A methionine, with its flexible, oily side chain, lies among leucines and polar residues on a helical face of Cmr5, a protein associated with the CRISPR type III-B/RAMP module. Cmr5 is the target for this ranked series of variants of a 63-residue minibinder. Every structure and every change in binding is computed, with no measurement to confirm it.

Target sequence: MAGGTVMQTLSQRRAARALELLENITEKGETRNEFSQFCKSFPTMILQNGLGQAIAFIKSKKDKDDKPDYKYDTMYNTLNAWLKELTLIKDDVLREINYMNAQEYLHIQMESLKFLEWIKRYENAEIFK

Starting binder: QTYTPFELEFVEFIREYFRDNPDPKDVKLLKDYLKNKGFTPEMLDAIRENVEGGEEIVRYVES

Folding the sequences together gives this model.
Amino acid sequence: MAGGTVMQTLSQRRAARALELLENITEKGETRNEFSQFCKSFPTMILQNGLGQAIAFIKSKKDKDDKPDYKYDTMYNTLNAWLKELTLIKDDVLREINYMNAQEYLHIQMESLKFLEWIKRYENAEIFK
Amino acid sequence: QTYTPFELEFVEFIREYFRDNPDPKDVKLLKDYLKNKGFTPEMLDAIRENVEGGEEIVRYVES
Repeated sequence: MAGGTVMQTLSQRRAARALELLENITEKGETRNEFSQFCKSFPTMILQNGLGQAIAFIKSKKDKDDKPDYKYDTMYNTLNAWLKELTLIKDDVLREINYMNAQEYLHIQMESLKFLEWIKRYENAEIFK
Repeated sequence: QTYTPFELEFVEFIREYFRDNPDPKDVKLLKDYLKNKGFTPEMLDAIRENVEGGEEIVRYVES
């Protein structure tokens, strides 16, 4: 087995994964801009309303064709993938959050806010124009 | 005082938030969040002892 892999801190992993997920976005134009703008405001929504209400809101939103709204669906999938990678959820945060105790809920909320801050930083830096 | 890993992680979240969001409006947003979320006495003590300005934060949260 190859030796030489440097272990990353959690903060480094969070930043790297946030960048990777954003770099893999293929959507362009105004729809991409709407996602970028939402990235800048979503952490505030969580602080004001709680993680549970925030993720329920974005999961419920549909576009004009009754399909998931791109900016909300992309945000949900991005956050869900990160929480799953950390094994803080098994599959789907919206389905699982109602079975968490207070400490588990607070933990995923803090982790979500930390991760989303990197997302916001990258979008503010406009490196995905 | 000995704090659990979770309480220390919580302290680091608070420190990082204030570092990254120094605007008074953002600082108030976090203080209001802390006030409304029913944190344990131990978590509040961890803020008081380990966060710059922590005593003021806890006083606000407990008011």

All edits are to the binder, and each design is built on and compared with the best design so far, initially the starting binder.

Problem. Does Phe6Tyr + Phe39Leu leave predicted binding better or worse?

Solution. Neither; it looks about equal, so the starting binder stays. In the binder's first helix, Phe6 rests against target Leu106, His107 and Met110, and tyrosine keeps all but the methionine. In a binder loop, Phe39 meets target Leu106, whereas leucine finds no steady partner. The contacts do not explain why these losses are tolerated.

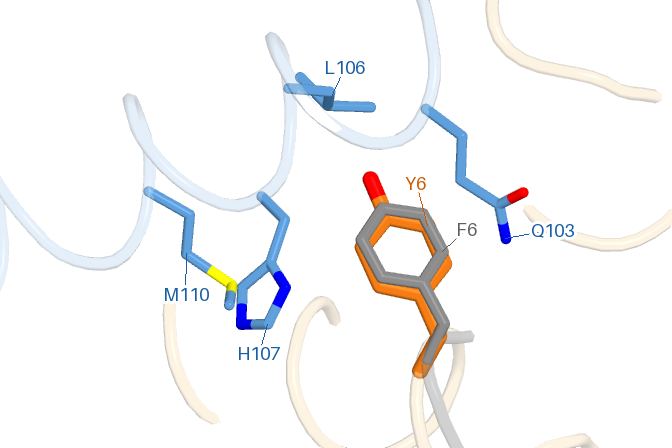
Phe6Tyr, with the old side chain gray, the new one orange, and target Gln103, Leu106, His107 and Met110 blue. Here and below, any dashes link polar atoms that lie close in one sampled model; the text follows the consensus of the predictions, so the two can differ.

Problem. Is Leu29Gln + Tyr33Asn expected to disrupt association with the target?

Solution. Yes, severely. On the binder's second helix, Leu29 lies against target Thr44, Leu47 and Gln48, while Tyr33 covers target Leu47 and hydrogen-bonds to target Gln109. The variant cannot be placed reliably. Polar amides are probably poor cover for the target's leucine, though the two effects cannot be separated.

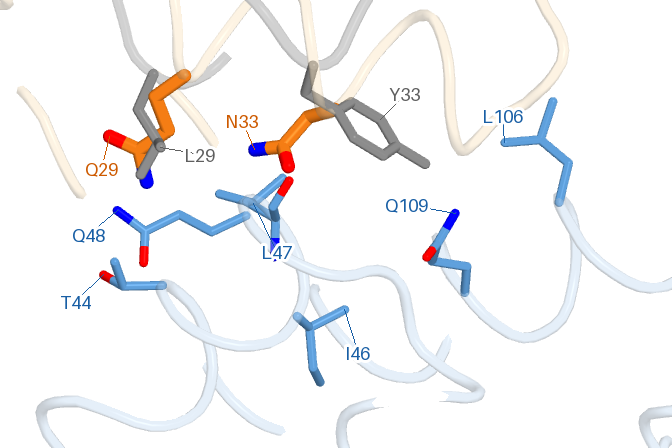
Leu29Gln + Tyr33Asn overlaid on the earlier pose, near target Thr44, Leu47, Gln48 and Gln109.

Problem. Make a call on Phe6Tyr alone: keep, cut or indifferent?

Solution. Cut; predicted binding worsens. Phenylalanine's fit against target Leu106, His107 and Met110 gives way to an uncertain binding position. The added hydroxyl may be awkward to bury, but it is unclear why the same edit is tolerated alongside Phe39Leu.

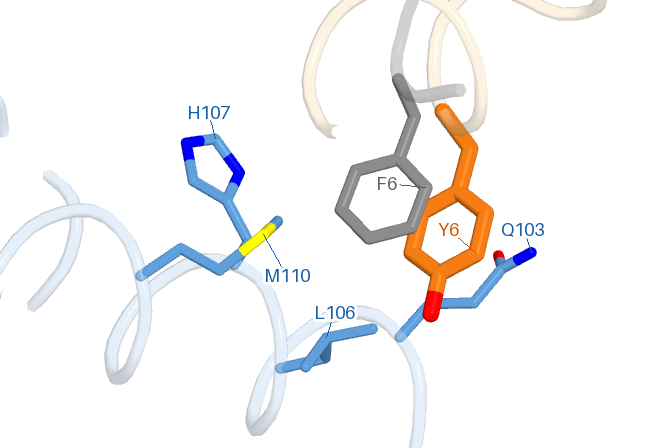
Phe6Tyr beside target Gln103, Leu106, His107 and Met110.

Problem. What is the expected affinity change for Asn21Gly?

Solution. A decrease. The binder's loop residue Asn21 only grazes target Glu117 and Lys120, yet the glycine design has no dependable docked arrangement. Such light contacts explain little; glycine may make the loop too flexible.

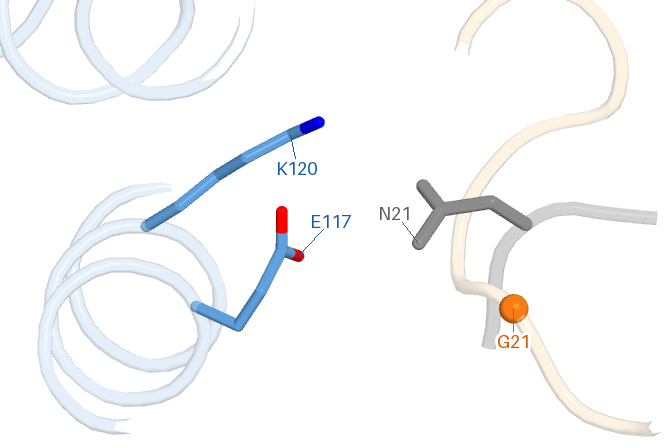
Asn21Gly near target Glu117 and Lys120.

Problem. Classify the predicted effect of Tyr17Ser as affinity-enhancing, affinity-reducing or neutral.

Solution. Affinity-reducing. Tyr17 reaches from the binder's first helix to target Leu47, and with serine the model of the complex becomes uncertain. A short polar side chain probably cannot span that gap or shield the leucine from water.

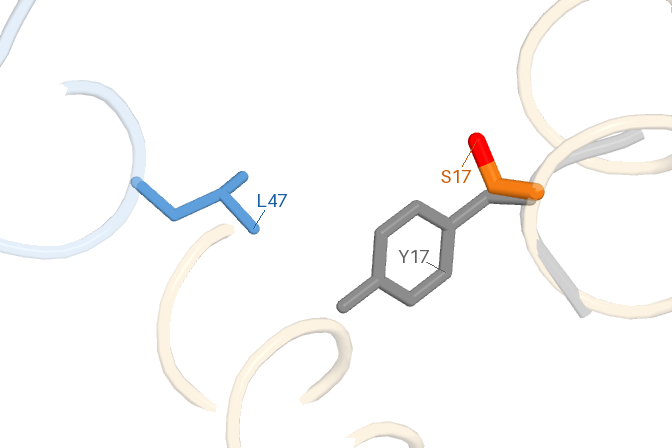
Tyr17Ser opposite target Leu47.

Problem. Say whether Tyr33Thr makes modelled binding better or worse than in the best design so far.

Solution. Worse. The edit removes the binder ring that lies on target Leu47 and Gln109, and no clear binding mode emerges. Threonine also has a hydroxyl, but it is probably too short to replace either the ring's packing or the hydrogen bond to the glutamine.

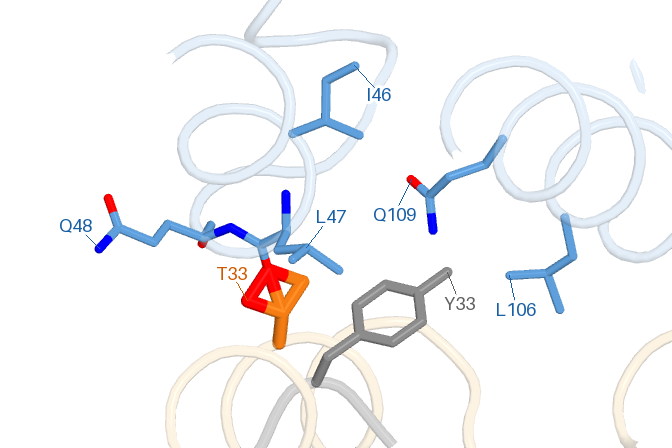
Tyr33Thr with target Leu47, Leu106 and Gln109.

Problem. Is Phe6Gln predicted to disrupt association?

Solution. Yes, association suffers, and the binder's placement is left in doubt. Glutamine has reasonable reach, but its flexible, polar side chain seems a poor substitute for a broad ring against target Leu106, His107 and Met110.

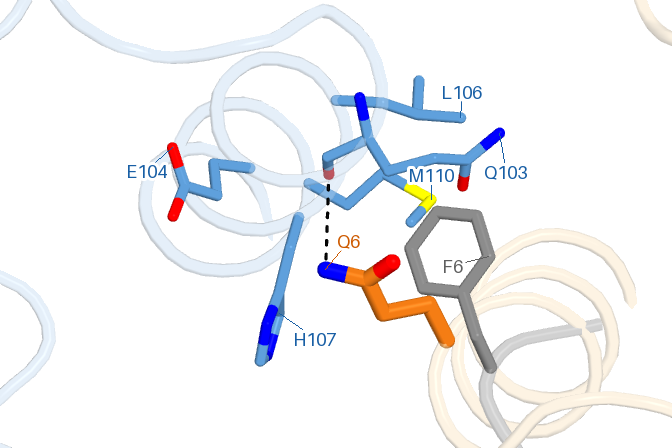
Phe6Gln facing target Leu106, His107 and Met110.

Problem. What is the call on Asn21His + Tyr33Phe: keep, cut or indifferent?

Solution. Keep; predicted binding improves greatly, and this becomes the best design so far. Binder His21 hydrogen-bonds to target Glu117, which asparagine only brushed. Binder Phe33 gives up the hydrogen bond to target Gln109 but still presses against it and target Leu47, so the hydroxyl appears dispensable. Histidine's longer reach and the more hydrophobic ring could each help, but neither edit is tested alone.

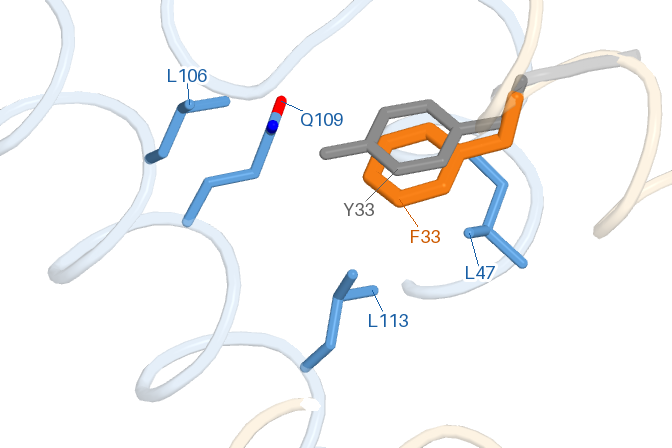
Tyr33Phe among target Leu47, Leu106, Gln109 and Leu113.

Problem. What change in affinity is expected from Glu9Met + Phe13Arg?

Solution. A large decrease. In the best design so far, binder Glu9 touches target Met110 and forms a salt bridge with target Lys114, despite the like charge of target Glu111 nearby. One helical turn on, binder Phe13 nestles against target Met110, Leu113 and Lys114. The variant has no trustworthy pose. Losing the salt bridge and putting a positive charge on a greasy patch beside a lysine are both plausible causes.

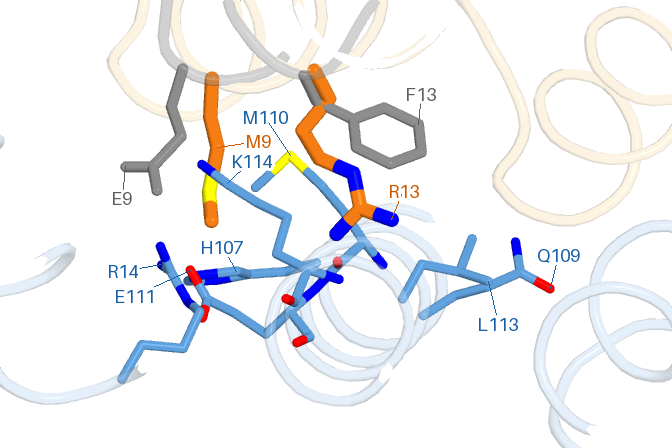
Glu9Met + Phe13Arg overlaid on the earlier pose, near target Met110, Glu111, Leu113 and Lys114.

Problem. Is Phe6Thr computed to be affinity-enhancing, affinity-reducing or neutral?

Solution. Affinity-reducing. Threonine loses the ring's contacts with target Leu106 and His107 and hardly reaches target Met110. A backbone hydrogen bond appears between binder Glu9 and target Lys114, but apparently does not repay the lost packing.

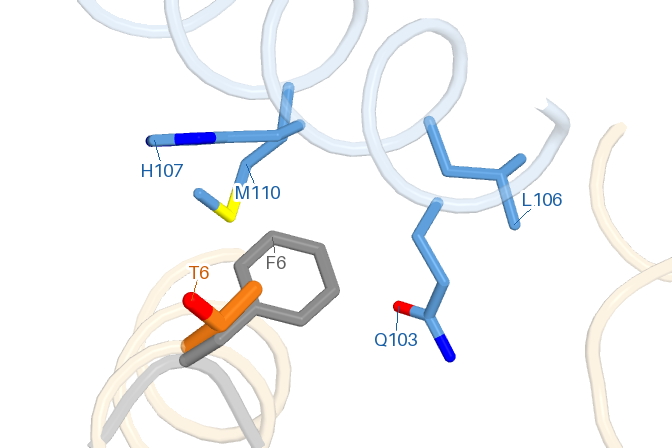
Phe6Thr beside target Leu106, His107 and Met110.

Problem. Should the binder be expected to bind better or worse with Phe10Leu?

Solution. Better, and the edit is carried forward. Both side chains touch target Met110 from the binder's first helix, and neighbouring binder Glu9 gains a hydrogen bond to target His107. The smaller leucine may let the helix settle more comfortably while preserving a nonpolar contact.

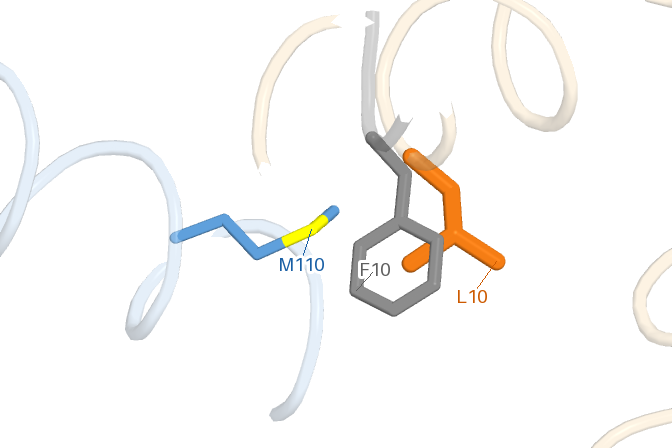
Phe10Leu next to target Met110.

Problem. Does Lys37Asn disrupt the modelled association?

Solution. No, it is predicted to promote association, and it joins the best design so far. This binder loop position keeps its contact with target Leu106 and adds a hydrogen bond to target Gln109. Asparagine's amide can both donate and accept hydrogen bonds, which probably suits a glutamine that no longer has the hydroxyl of binder Tyr33 as a partner.

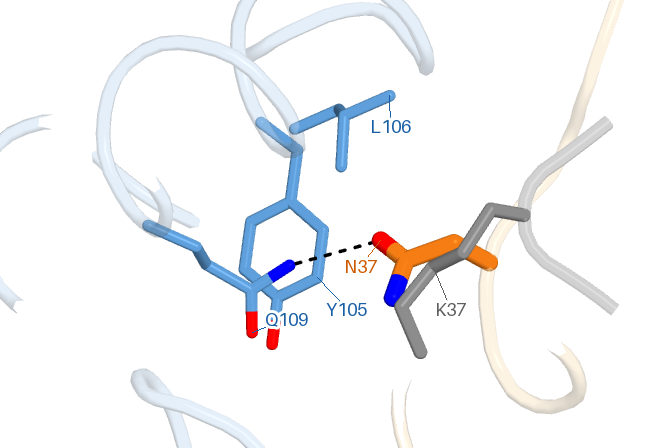
Lys37Asn with target Tyr105, Leu106 and Gln109.

Problem. Give a call on Phe6His + Tyr17Trp: keep, cut or indifferent?

Solution. Cut; predicted binding is far worse. Binder Phe6 now spans target Gln103, Leu106, His107 and Met110, while histidine holds only the glutamine. Binder Trp17 still meets target Leu47. Elsewhere, binder Glu9 gains packing against target His107, but binder Leu29 and Met43 lose target Gln48 and Gln103, respectively. The contacts suggest that the smaller, more polar histidine is at fault, though tryptophan's bulk may contribute.

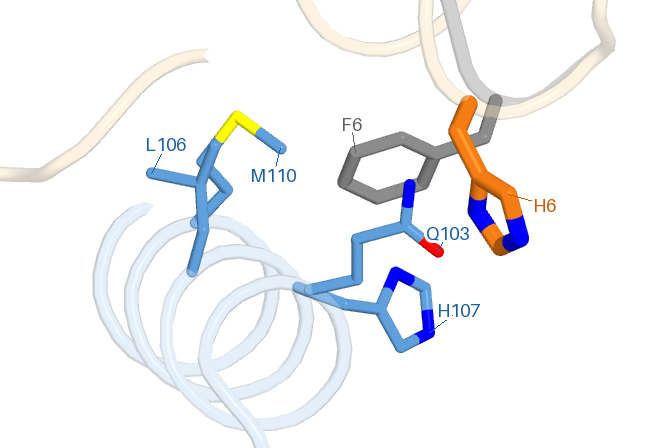
Phe6His facing target Gln103, Leu106, His107 and Met110.

Problem. What is the expected affinity change for Phe6Tyr + Leu29Gln?

Solution. A steep decrease. Binder Tyr6 keeps the polar target residues Gln103 and His107 but loses the nonpolar Leu106 and Met110. Binder Gln29 keeps target Leu47 but loses target Thr44 and Gln48. Adding polarity on both helices seems to loosen two parts of the interface at once.

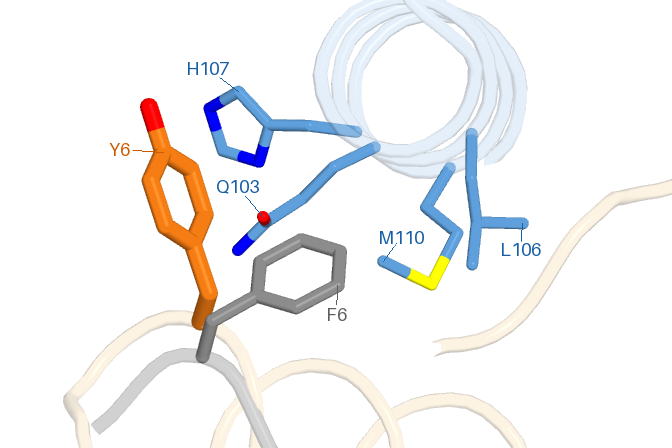
Phe6Tyr near target Gln103, Leu106, His107 and Met110.

Problem. Classify Phe13Val as affinity-enhancing, affinity-reducing or neutral in the predictions.

Solution. Strongly affinity-reducing, with no convincing model of the complex. Valine is hydrophobic, but probably too short to fill the ring's place against target Met110, Leu113 and Lys114, and its branching near the backbone is less favorable in a helix. Nonpolar character alone appears insufficient here.

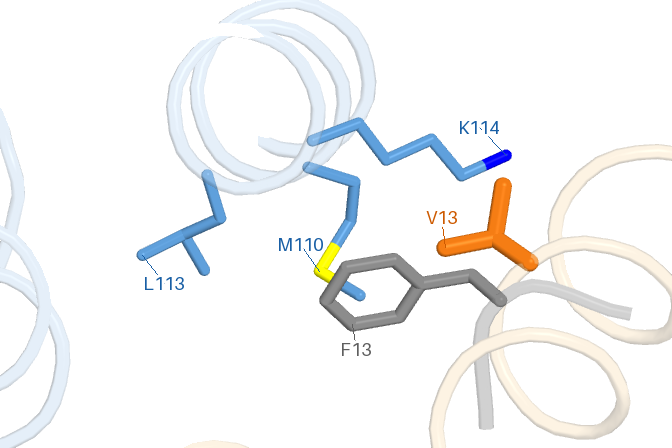
Phe13Val opposite target Met110, Leu113 and Lys114.

Problem. Does Phe6Glu + Phe13Glu leave computed binding better or worse?

Solution. Far worse. Both binder rings flanking target Met110 are gone, and the binding position is unresolved. Carboxylates are costly to strip of water, and the nearby target Lys114 presumably cannot compensate on so nonpolar a surface.

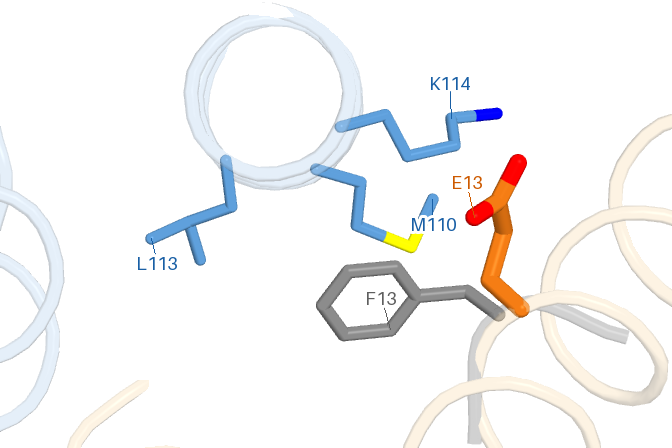
Phe13Glu overlaid on the earlier pose, with target Met110, Leu113 and Lys114.

Problem. Is Tyr17Phe + Leu30Met expected to disrupt association?

Solution. No, it is essentially unaffected, and the best design so far stays as it is. Binder Phe17 leans on target Leu47 as tyrosine does, suggesting that the ring matters more than the hydroxyl. Position 30, on the binder's second helix, only skims that leucine with either side chain.

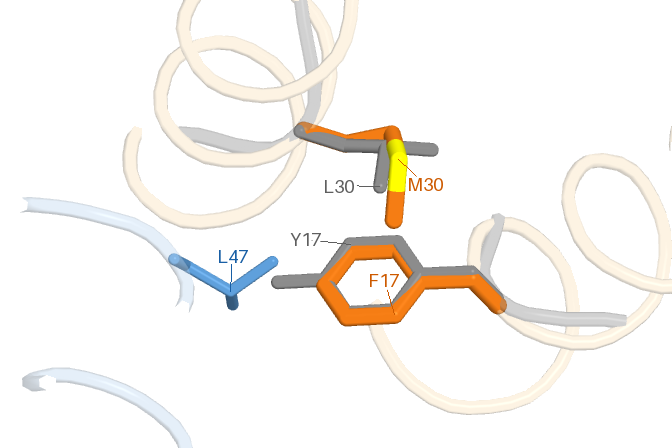
Tyr17Phe + Leu30Met around target Leu47.

Problem. How should Phe13Asn + Asn37Val be called: keep, cut or indifferent?

Solution. Cut; predicted binding falls sharply, and the design cannot be docked with confidence. A small amide replaces the binder ring on target Met110, Leu113 and Lys114, while valine's side chain cannot hydrogen-bond to target Gln109. Either loss could hurt, and their shares are unknown.

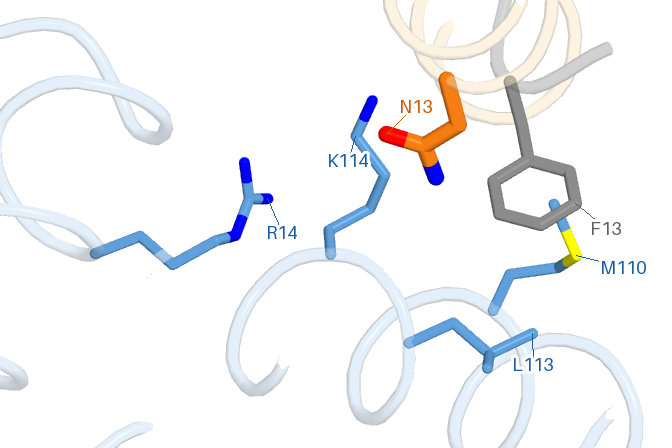
Phe13Asn beside target Met110, Leu113 and Lys114.

Problem. How is affinity expected to change with Phe6Ala + Glu9Asn?

Solution. It drops greatly. Binder Ala6 retains only a faint contact with target Gln103. Binder Asn9 loses the salt bridge and merely brushes target His107, Met110 and Lys114. Met43, on the binder's third helix, picks up target Leu106, while binder Leu29 leaves target Thr44 and Gln48. Shortening both side chains may shift the whole binder.

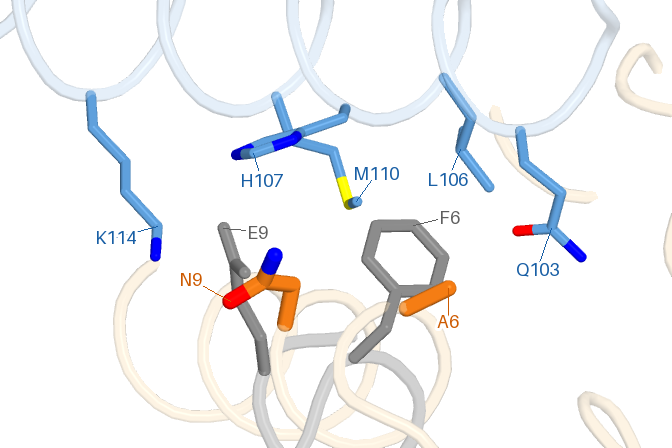
Phe6Ala + Glu9Asn with target Gln103, Leu106, His107, Met110 and Lys114.

The best design overall carries Phe10Leu + Asn21His + Tyr33Phe + Lys37Asn. It has a confidently modelled interface and is predicted to bind far better than the start.

Final binder: QTYTPFELELVEFIREYFRDHPDPKDVKLLKDFLKNNGFTPEMLDAIRENVEGGEEIVRYVES

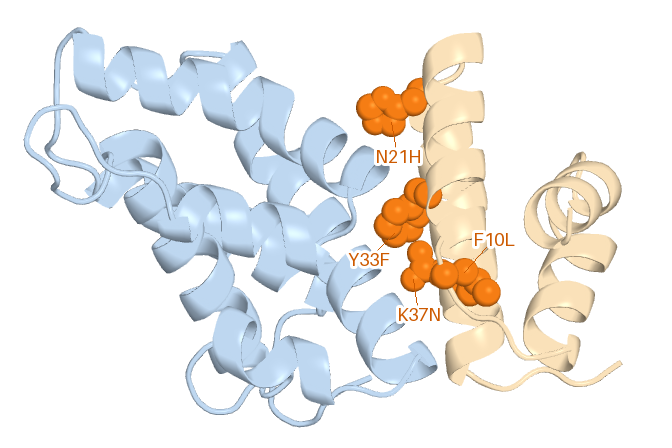
The final complex, with the target pale blue, the binder pale orange, and side chains that differ from the start as orange spheres.

Against this target, the predictions favor a binder that covers two nonpolar areas. The first, along target Leu106, Met110 and Leu113, is best served by phenylalanines at binder positions 6 and 13, with leucine preferred to phenylalanine at 10. The second, around target Leu47, takes an aromatic ring at binder position 17, leucine at 29 and another ring at 33, and neither ring appears to need a hydroxyl.

Around this core, the favored design pairs polar side chains: binder Glu9 with target Lys114, binder His21 with target Glu117, and binder Asn37 with target Gln109, although only the benefit of Asn37 is isolated by a single edit. The predictions argue against glycine at binder position 21, a hydroxyl on the ring at 6 and, above all, small, polar or charged replacements for the central rings.